# Shaping a nanobody against a Lactobacillus DUF2922 protein

The target is a DUF2922 domain-containing protein from Lactobacillus, and the sequence here may be just one domain of it.

Target: MAKKVLKLNFKNQKDKIKTITIANPKEGLSKEVVQGAMAKIVAAKAFSKEEVELYTSVDSAKYYTTQSDEIFDAE

The binder is a 120-residue nanobody, numbered sequentially rather than by an antibody scheme.

Starting design: QVQLQESGGGLVQAGGSLRLSCAASGSIDSMFLIGWYRQAPGKQRELVAAILPDGSILYANSVKGRFTISRDNAANTVYLQMNSLKPEDTAVYYCNVLGYTSSRSGGDYWGQGTQVTVSS

In silico complex, binder last:
């Protein structure tokens, strides 16, 4: 069965990618909803680790699908 | 068309606890982002905690380990358990939901706020 996640990619204060991964996301989310949520997280300016802000700007958001097809299962 | 009403605020001594509630008129199970914000006098409103659609949770660093956000979908209610309260937690606390609607704001709804005051 396919597994689908939503990856919200941000840049941190050091311009490195930081990702929030949402398991079992609702399908068909609009750009406006996703961008709005990410903008709220960026505007919060409340997430830092060792004095580095984790979510300073929005980079991208994407659905990511992984599929596995079973060949056999050893009983 | 979602209406939110916060309750549970009040005056509490430093080190004390409060539990905030946010009752919603619509299903919170259909919301993309559910959160608590706070605004202290003269400061901008800041995110405290948020629930994402899969139940994963974000906490602001200033409250990690002290605050717990949760929801009860059957009661259409969101909670914020606040422990080990400090004077700097003093603020008006707002409930916020961002829905899956196709509107310009994506159905961005706010409550009227509940005051939390932490005395030393």
């Amino acid at each position: 069965m396919a597994k689908k996640v939503l990856k919200l990619n941000f840049k941190n204060q050091k311009d490195k990618i930081k990702t929030i991964t949402i398991a079992n996301p609702k399908e068909g989310l609009s750009k406006e909803v996703v961008q709005g949520a990410m903008a709220k997280i960026v505007a919060a300016k409340a997430f830092s680790k060792e004095e580095v802000e984790l979510y300073t700007s929005v980079d991208s958001a994407k659905y990511y699908t992984t599929q596995s097809d079973e060949i056999f299962d050893a009983e | 068309q979602v209406q939110l009403q916060e309750s549970g605020g009040g005056l509490v001594q430093a080190g004390g606890s409060l539990r905030l509630s946010c009752a919603a008129s619509g299903s919170i199970d259909s919301m993309f982002l559910i959160g608590w914000y706070r605004q202290a006098p003269g400061k901008q409103r800041e995110l405290v905690a948020a629930i994402l659609p899969d139940g994963s949770i974000l906490y602001a660093n200033s409250v990690k380990g002290r605050f717990t956000i949760s929801r009860d979908n059957a009661a259409n209610t969101v909670y914020l358990q606040m422990n080990s309260l400090k004077p700097e937690d003093t603020a008006v606390y707002y409930c916020n939901v961002l829905g899956y609607t196709s509107s310009r704001s994506g159905g961005d709804y706010w409550g009227q706020g509940t005051q939390v005051t932490v005395s030393s």

The site on the target spans strand residues (L6, L8, I20 to I22), a helical stretch from E32 to A44, and loops that include K26 to S30, A46 to S48, and Y55.

Nothing here has been measured: every structure and outcome is a computer prediction. Each mutant is built on the best design so far and compared with it.

## 1. P53I and Y100D

The starting design has no reliable pose, so neither P53 in CDR2 nor Y100 in CDR3 has known contacts. The mutant is more likely to bind, by the model, and becomes the best design so far. I53 grazes the target's I22, while D100 makes no consistent contact. Such sparse contacts don't explain the gain, and either mutation could be responsible.

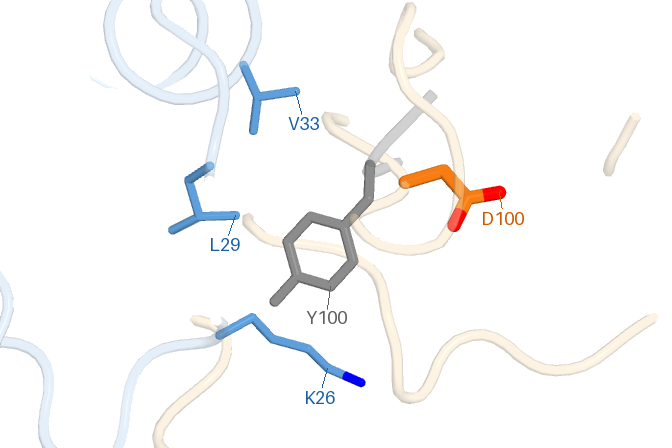
Y100D near the target's K26, L29 and V33, with the old side chain gray, the new one orange and target residues blue. Here and below, any dashes link polar atoms that lie close in one sampled model; the text follows the consensus of the predictions, so the two can differ.

## 2. L58R

L58, in CDR2, rests against the target's I20, I41 and F47. Predicted affinity decreases with arginine, and the model can no longer place the binder reliably. A charged group is probably a poor match for this hydrophobic patch, so leucine stays.

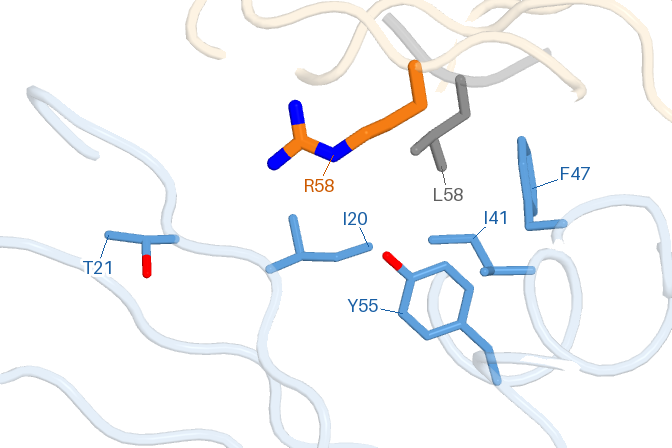
L58R with the target's I20, T21, I41, F47 and Y55.

## 3. L58V

The same leucine, lying on the target's I20, I41 and F47, now becomes valine. This is predicted to be harmful, and the pose turns uncertain. Valine is hydrophobic but shorter, and it branches next to the backbone, which suggests that the patch needs the right shape as well as the right chemistry.

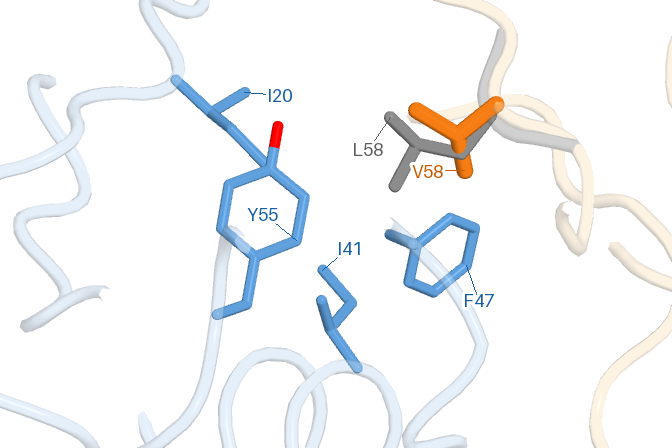
L58V, overlaid on the earlier pose, with the target's I20, I41, F47 and Y55.

## 4. I53R and R104A

I53 only brushes the target's I22, and R104 in CDR3 has no regular partner. By the model, the mutant is less likely to bind, and it has no dependable pose. Arginine may be unwelcome near the target's I22 and positively charged K26, but R104A could also be the cause.

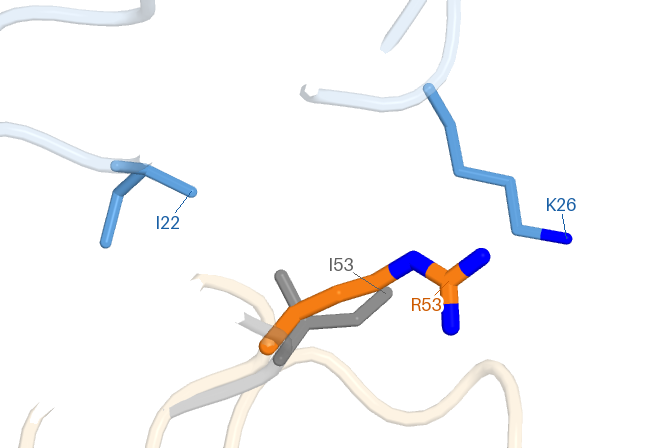
I53R, overlaid on the earlier pose, with the target's I22 and K26.

## 5. D108S

D108, in CDR3, forms a salt bridge with the target's K40. Predicted affinity drops sharply with serine, and no clear pose remains. Serine is short and uncharged, so the likely cause is the loss of a charge pair that anchors CDR3 to the helix.

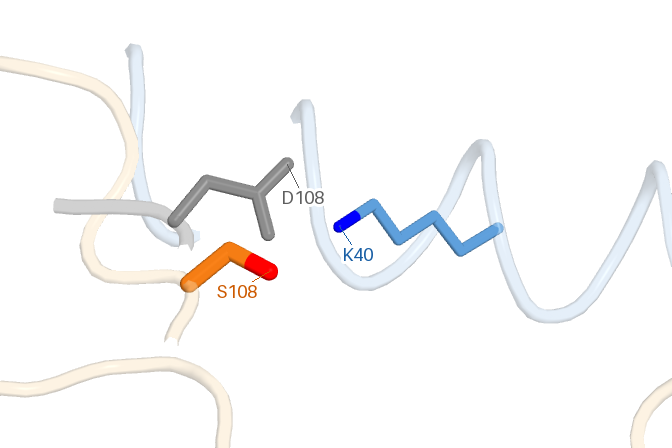
D108S beside the target's K40.

## 6. D54M and L58Q

D54, in CDR2, lies against the target's I22 and A23 and hydrogen-bonds to the A23 backbone. L58 covers the target's I20, I41 and F47. The pair is predicted to be harmful, leaving the pose unresolved. A polar glutamine on the hydrophobic patch is a plausible cause, though methionine's share can't be separated out.

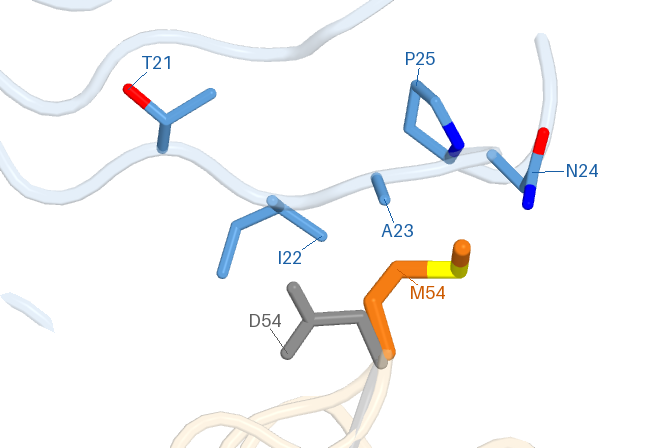
D54M, overlaid on the earlier pose, with the target's T21, I22, A23, N24 and P25.

## 7. L52T and S105W

L52, in CDR2, sits against the target's I22, while S105 in CDR3 makes no lasting contact. The model rates this mutant less likely to bind and finds no firm pose. Threonine may offer the strand too little hydrophobic surface, or tryptophan may disturb CDR3.

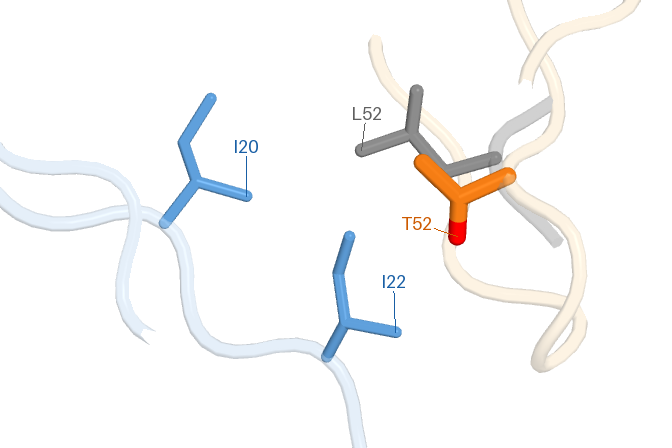
L52T with the target's I20 and I22.

## 8. G106S

G106, in CDR3, just reaches the target's V33. Predicted affinity is essentially unchanged. Serine brushes the target's E32 and V33, apparently adding too little to matter, and is not carried forward.

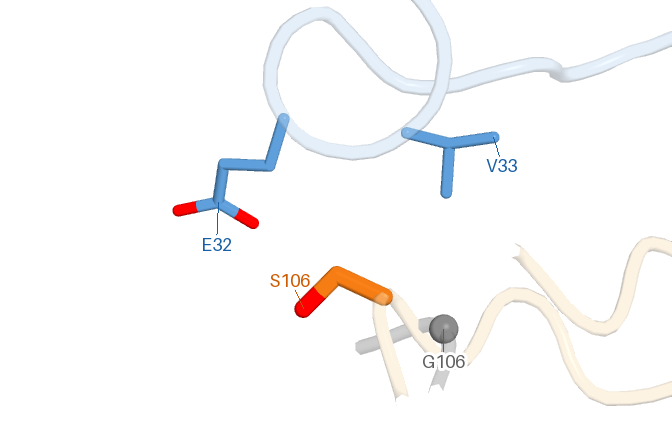
G106S near the target's E32 and V33.

## 9. S30I and G106P

The binder's S30, in CDR1, has no stable contact, and G106 skims the target's V33. Together the mutations are predicted to be helpful, making this the best design so far.

I30 nestles against the target's K26 and L29, and P106 against E32. Elsewhere, binder N96 gains a hydrogen bond to K40, L98 meets V33, and D100 hydrogen-bonds to the backbone of the target's S30. Binder T101 loses its packing on K26 and L29, as does N61 on S48. Isoleucine may cover the target's loop better, and proline may stiffen CDR3, but neither is tested alone.

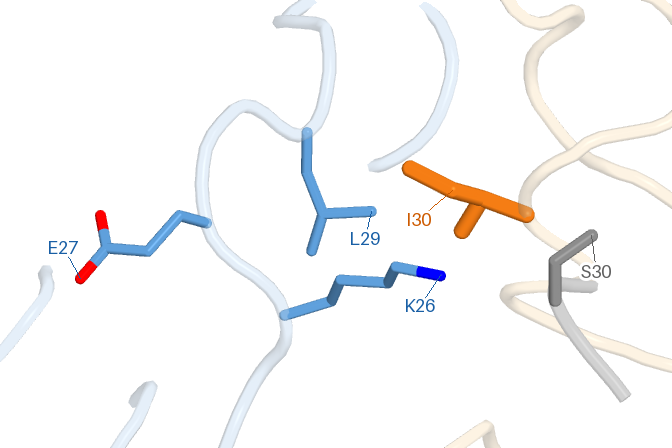
S30I with the target's K26, E27 and L29.

## 10. L58W and R104N

L58 still lies on the target's I20, I41 and F47, while R104 now rests on the target's G28 and hydrogen-bonds to its backbone. The mutant is far less likely to bind, by the model, and has no trustworthy pose. Tryptophan may be too bulky for the patch, and asparagine may fall short of G28.

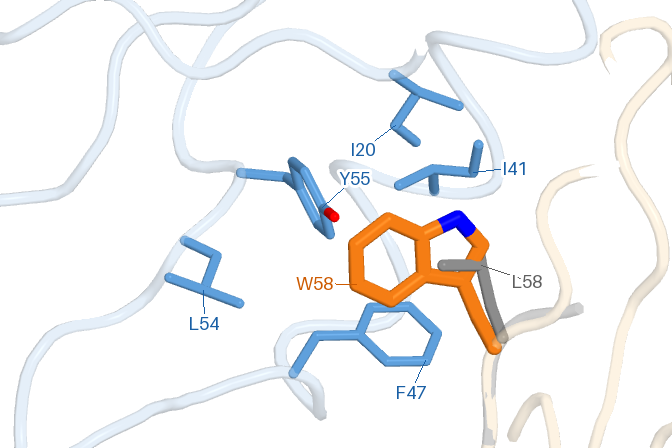
L58W, overlaid on the earlier pose, with the target's I20, I41, F47, L54 and Y55.

## 11. D54G

D54 touches the target's I22 and A23, with a hydrogen bond to the A23 backbone. Predicted affinity increases with glycine, and the mutant becomes the best design so far.

G54 only grazes those residues, but the surroundings shift. Binder F32 reaches the target's L8, I53 settles onto I22, and L52 moves from I22 to I20, while R104 stops packing on G28. Glycine's small size and flexibility may let CDR2 seat better along the strand, outweighing the lost hydrogen bond.

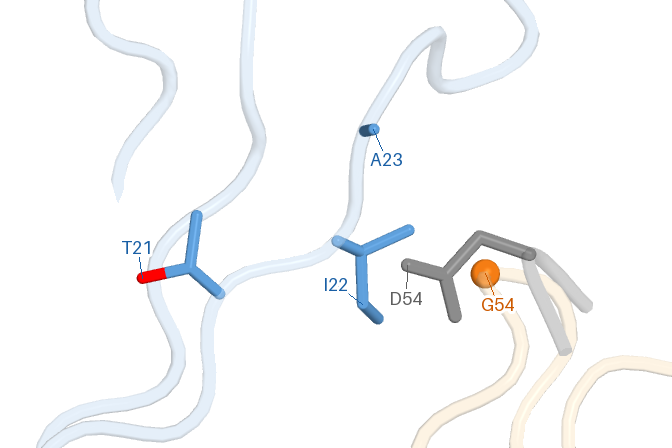
D54G with the target's T21, I22 and A23.

## 12. L33D and P106D

L33, in CDR1, presses on the target's A37 and I41, and P106 on the target's S30 and E32. These mutations are predicted to be very harmful, and the pose becomes unreliable. Either could be responsible: one puts a charge against a hydrophobic helix face, and the other puts a negative charge beside E32.

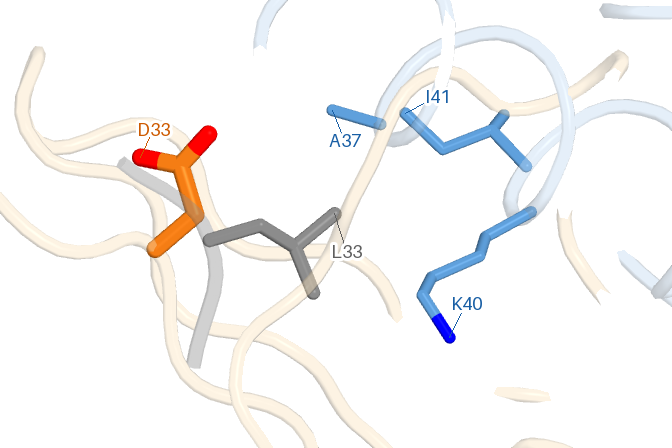
L33D, overlaid on the earlier pose, with the target's A37, K40 and I41.

## 13. N96W

N96, at the base of CDR3, hydrogen-bonds to the target's K40. With tryptophan, predicted affinity decreases steeply.

W96 lies against K40 without the hydrogen bond. Binder L98 loses the target's V33 and G36, and I30 loses L29, although T101 picks up K26 and P106 picks up V33. The large ring probably deprives K40 of a polar partner and pushes CDR3 out of position.

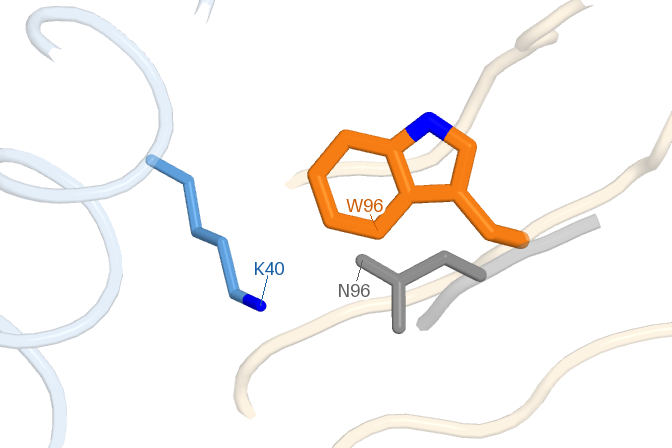
N96W beside the target's K40.

## 14. I53A and L58I

I53 now leans on the target's I22, and L58 contacts the target's I20, I41, F47 and Y55. By the model, the mutant is much less likely to bind, with no settled pose. Isoleucine branches next to the backbone as valine does, so it may fit the patch poorly, but trimming position 53 could matter too.

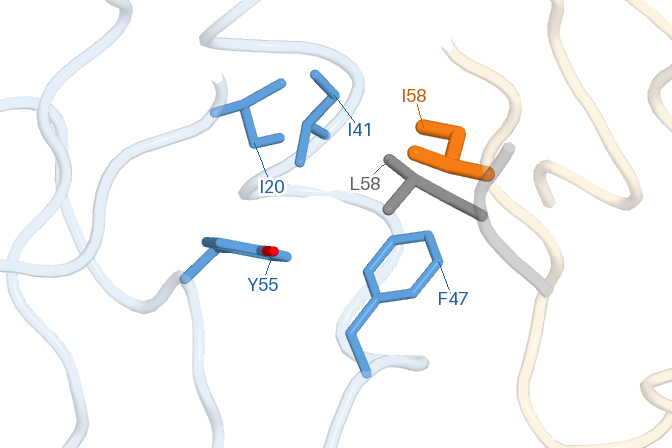
L58I with the target's I20, I41, F47 and Y55.

## 15. L33S and Y59M

L33 sits on the target's A37 and I41, while Y59, just past L58, lightly touches the target's A46 and F47. Predicted affinity falls a long way, and the model cannot position the binder with confidence. Both mutants with a polar residue at 33 fare badly, hinting at a need for hydrophobic cover there, though each carries a second mutation.

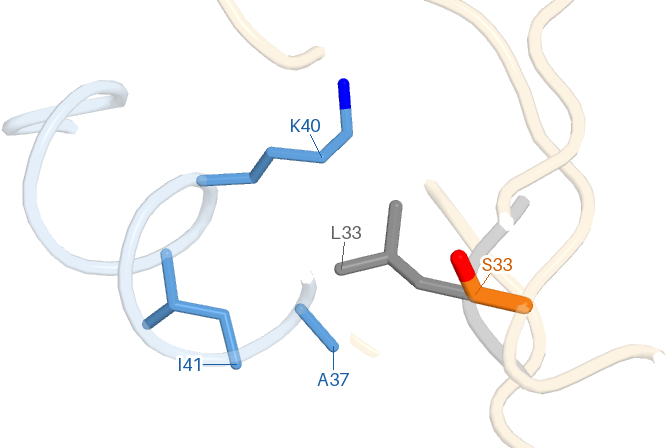
L33S, overlaid on the earlier pose, with the target's A37, K40 and I41.

## 16. L52F

L52 at this point rests on the target's I20. Phenylalanine is predicted to be helpful, giving a new best design so far.

F52 spans the target's L8, I20, I22 and I41, and binder S56 gains a hydrogen bond to the T21 backbone. Binder F32 gives up L8, and I53 gives up I22. The ring appears to fill the hydrophobic space between strands and helix more completely than leucine does.

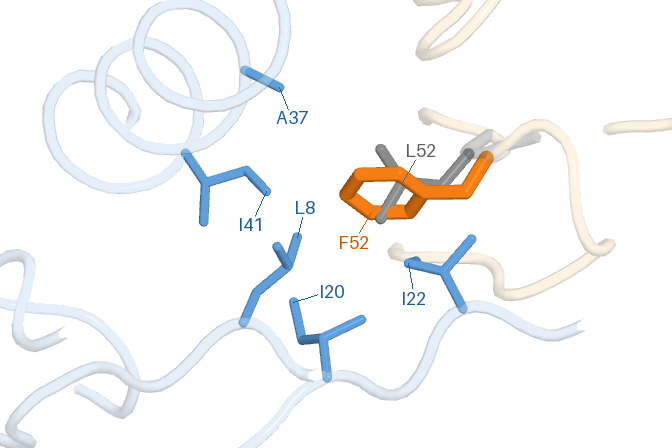
L52F with the target's L8, I20, I22, A37 and I41.

## 17. S56T

S56, in CDR2, hydrogen-bonds to the backbone of the target's T21. Threonine is predicted to be harmless but no improvement, so serine stays. T56 makes the same bond, and its extra methyl group seems to add little.

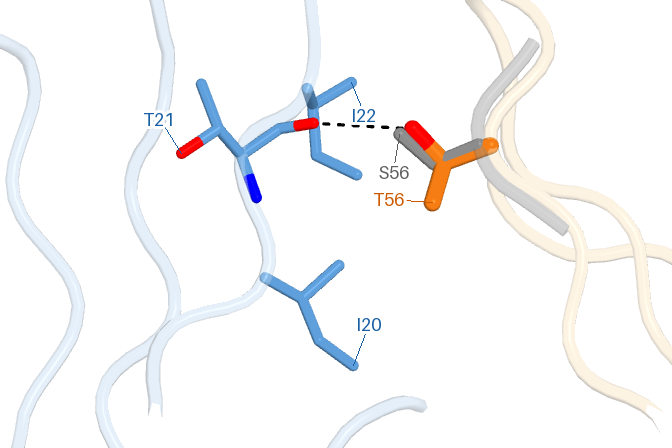
S56T with the target's I20, T21 and I22.

## 18. T101D and S102R

Neither T101 nor S102, both in CDR3, holds a persistent contact. The mutant is about as likely to bind, by the model, and is not kept. The new side chains also stay clear of the target, which probably explains the tolerance. Nearby, binder P106 takes over the target's V33 from L98.

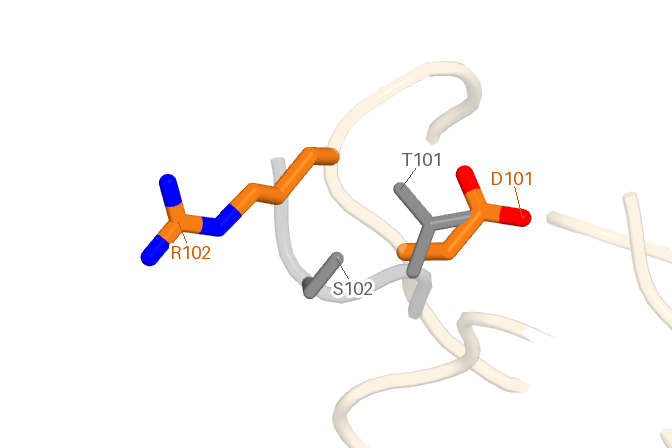
T101D and S102R, with no target residue close enough to draw.

## What this target wants

The best design overall is mutant 16, carrying S30I, L52F, P53I, D54G, Y100D and G106P. It is far more likely to bind than the starting design, by the model, and its predicted interface is confident.

Final design: QVQLQESGGGLVQAGGSLRLSCAASGSIDIMFLIGWYRQAPGKQRELVAAIFIGGSILYANSVKGRFTISRDNAANTVYLQMNSLKPEDTAVYYCNVLGDTSSRSPGDYWGQGTQVTVSS

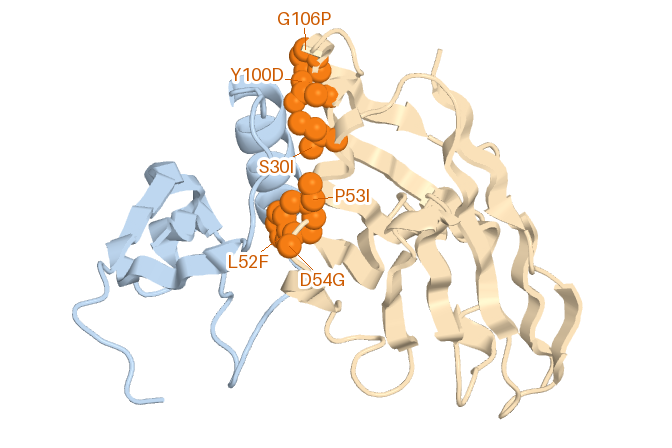
The final complex, with the target pale blue, the binder pale orange and side chains that differ from the start as orange spheres.

The predictions favor a closely fitted hydrophobic center. Binder position 52 does best with an aromatic ring between the target's strands and helix. Position 58 favors leucine on the target's I20, I41, F47 and Y55, as every mutant replacing it fares worse. Binder L33 covers the target's A37, while F32 and L98, never mutated, also line the helix.

The target's K40 favors polar partners: a negative charge at binder position 108 and a compact hydrogen-bonding side chain at 96. In CDR2, glycine is preferred to aspartate at 54, and either serine or threonine suits 56.

At the rim, binder I30 and I53 rest on the target's K26, P106 meets E32, and D100 hydrogen-bonds to the target's S30, though these mutations arrived in pairs and their separate value is unknown. In the framework, untested binder L47 and N61 hold the target's A44 to S48 region. Binder positions 101 and 102 tolerate the charges tried.

The predictions argue against charging or shortening position 58, removing the charge at 108, placing a bulky ring at 96 and, less certainly, putting polar residues at 33 or 52.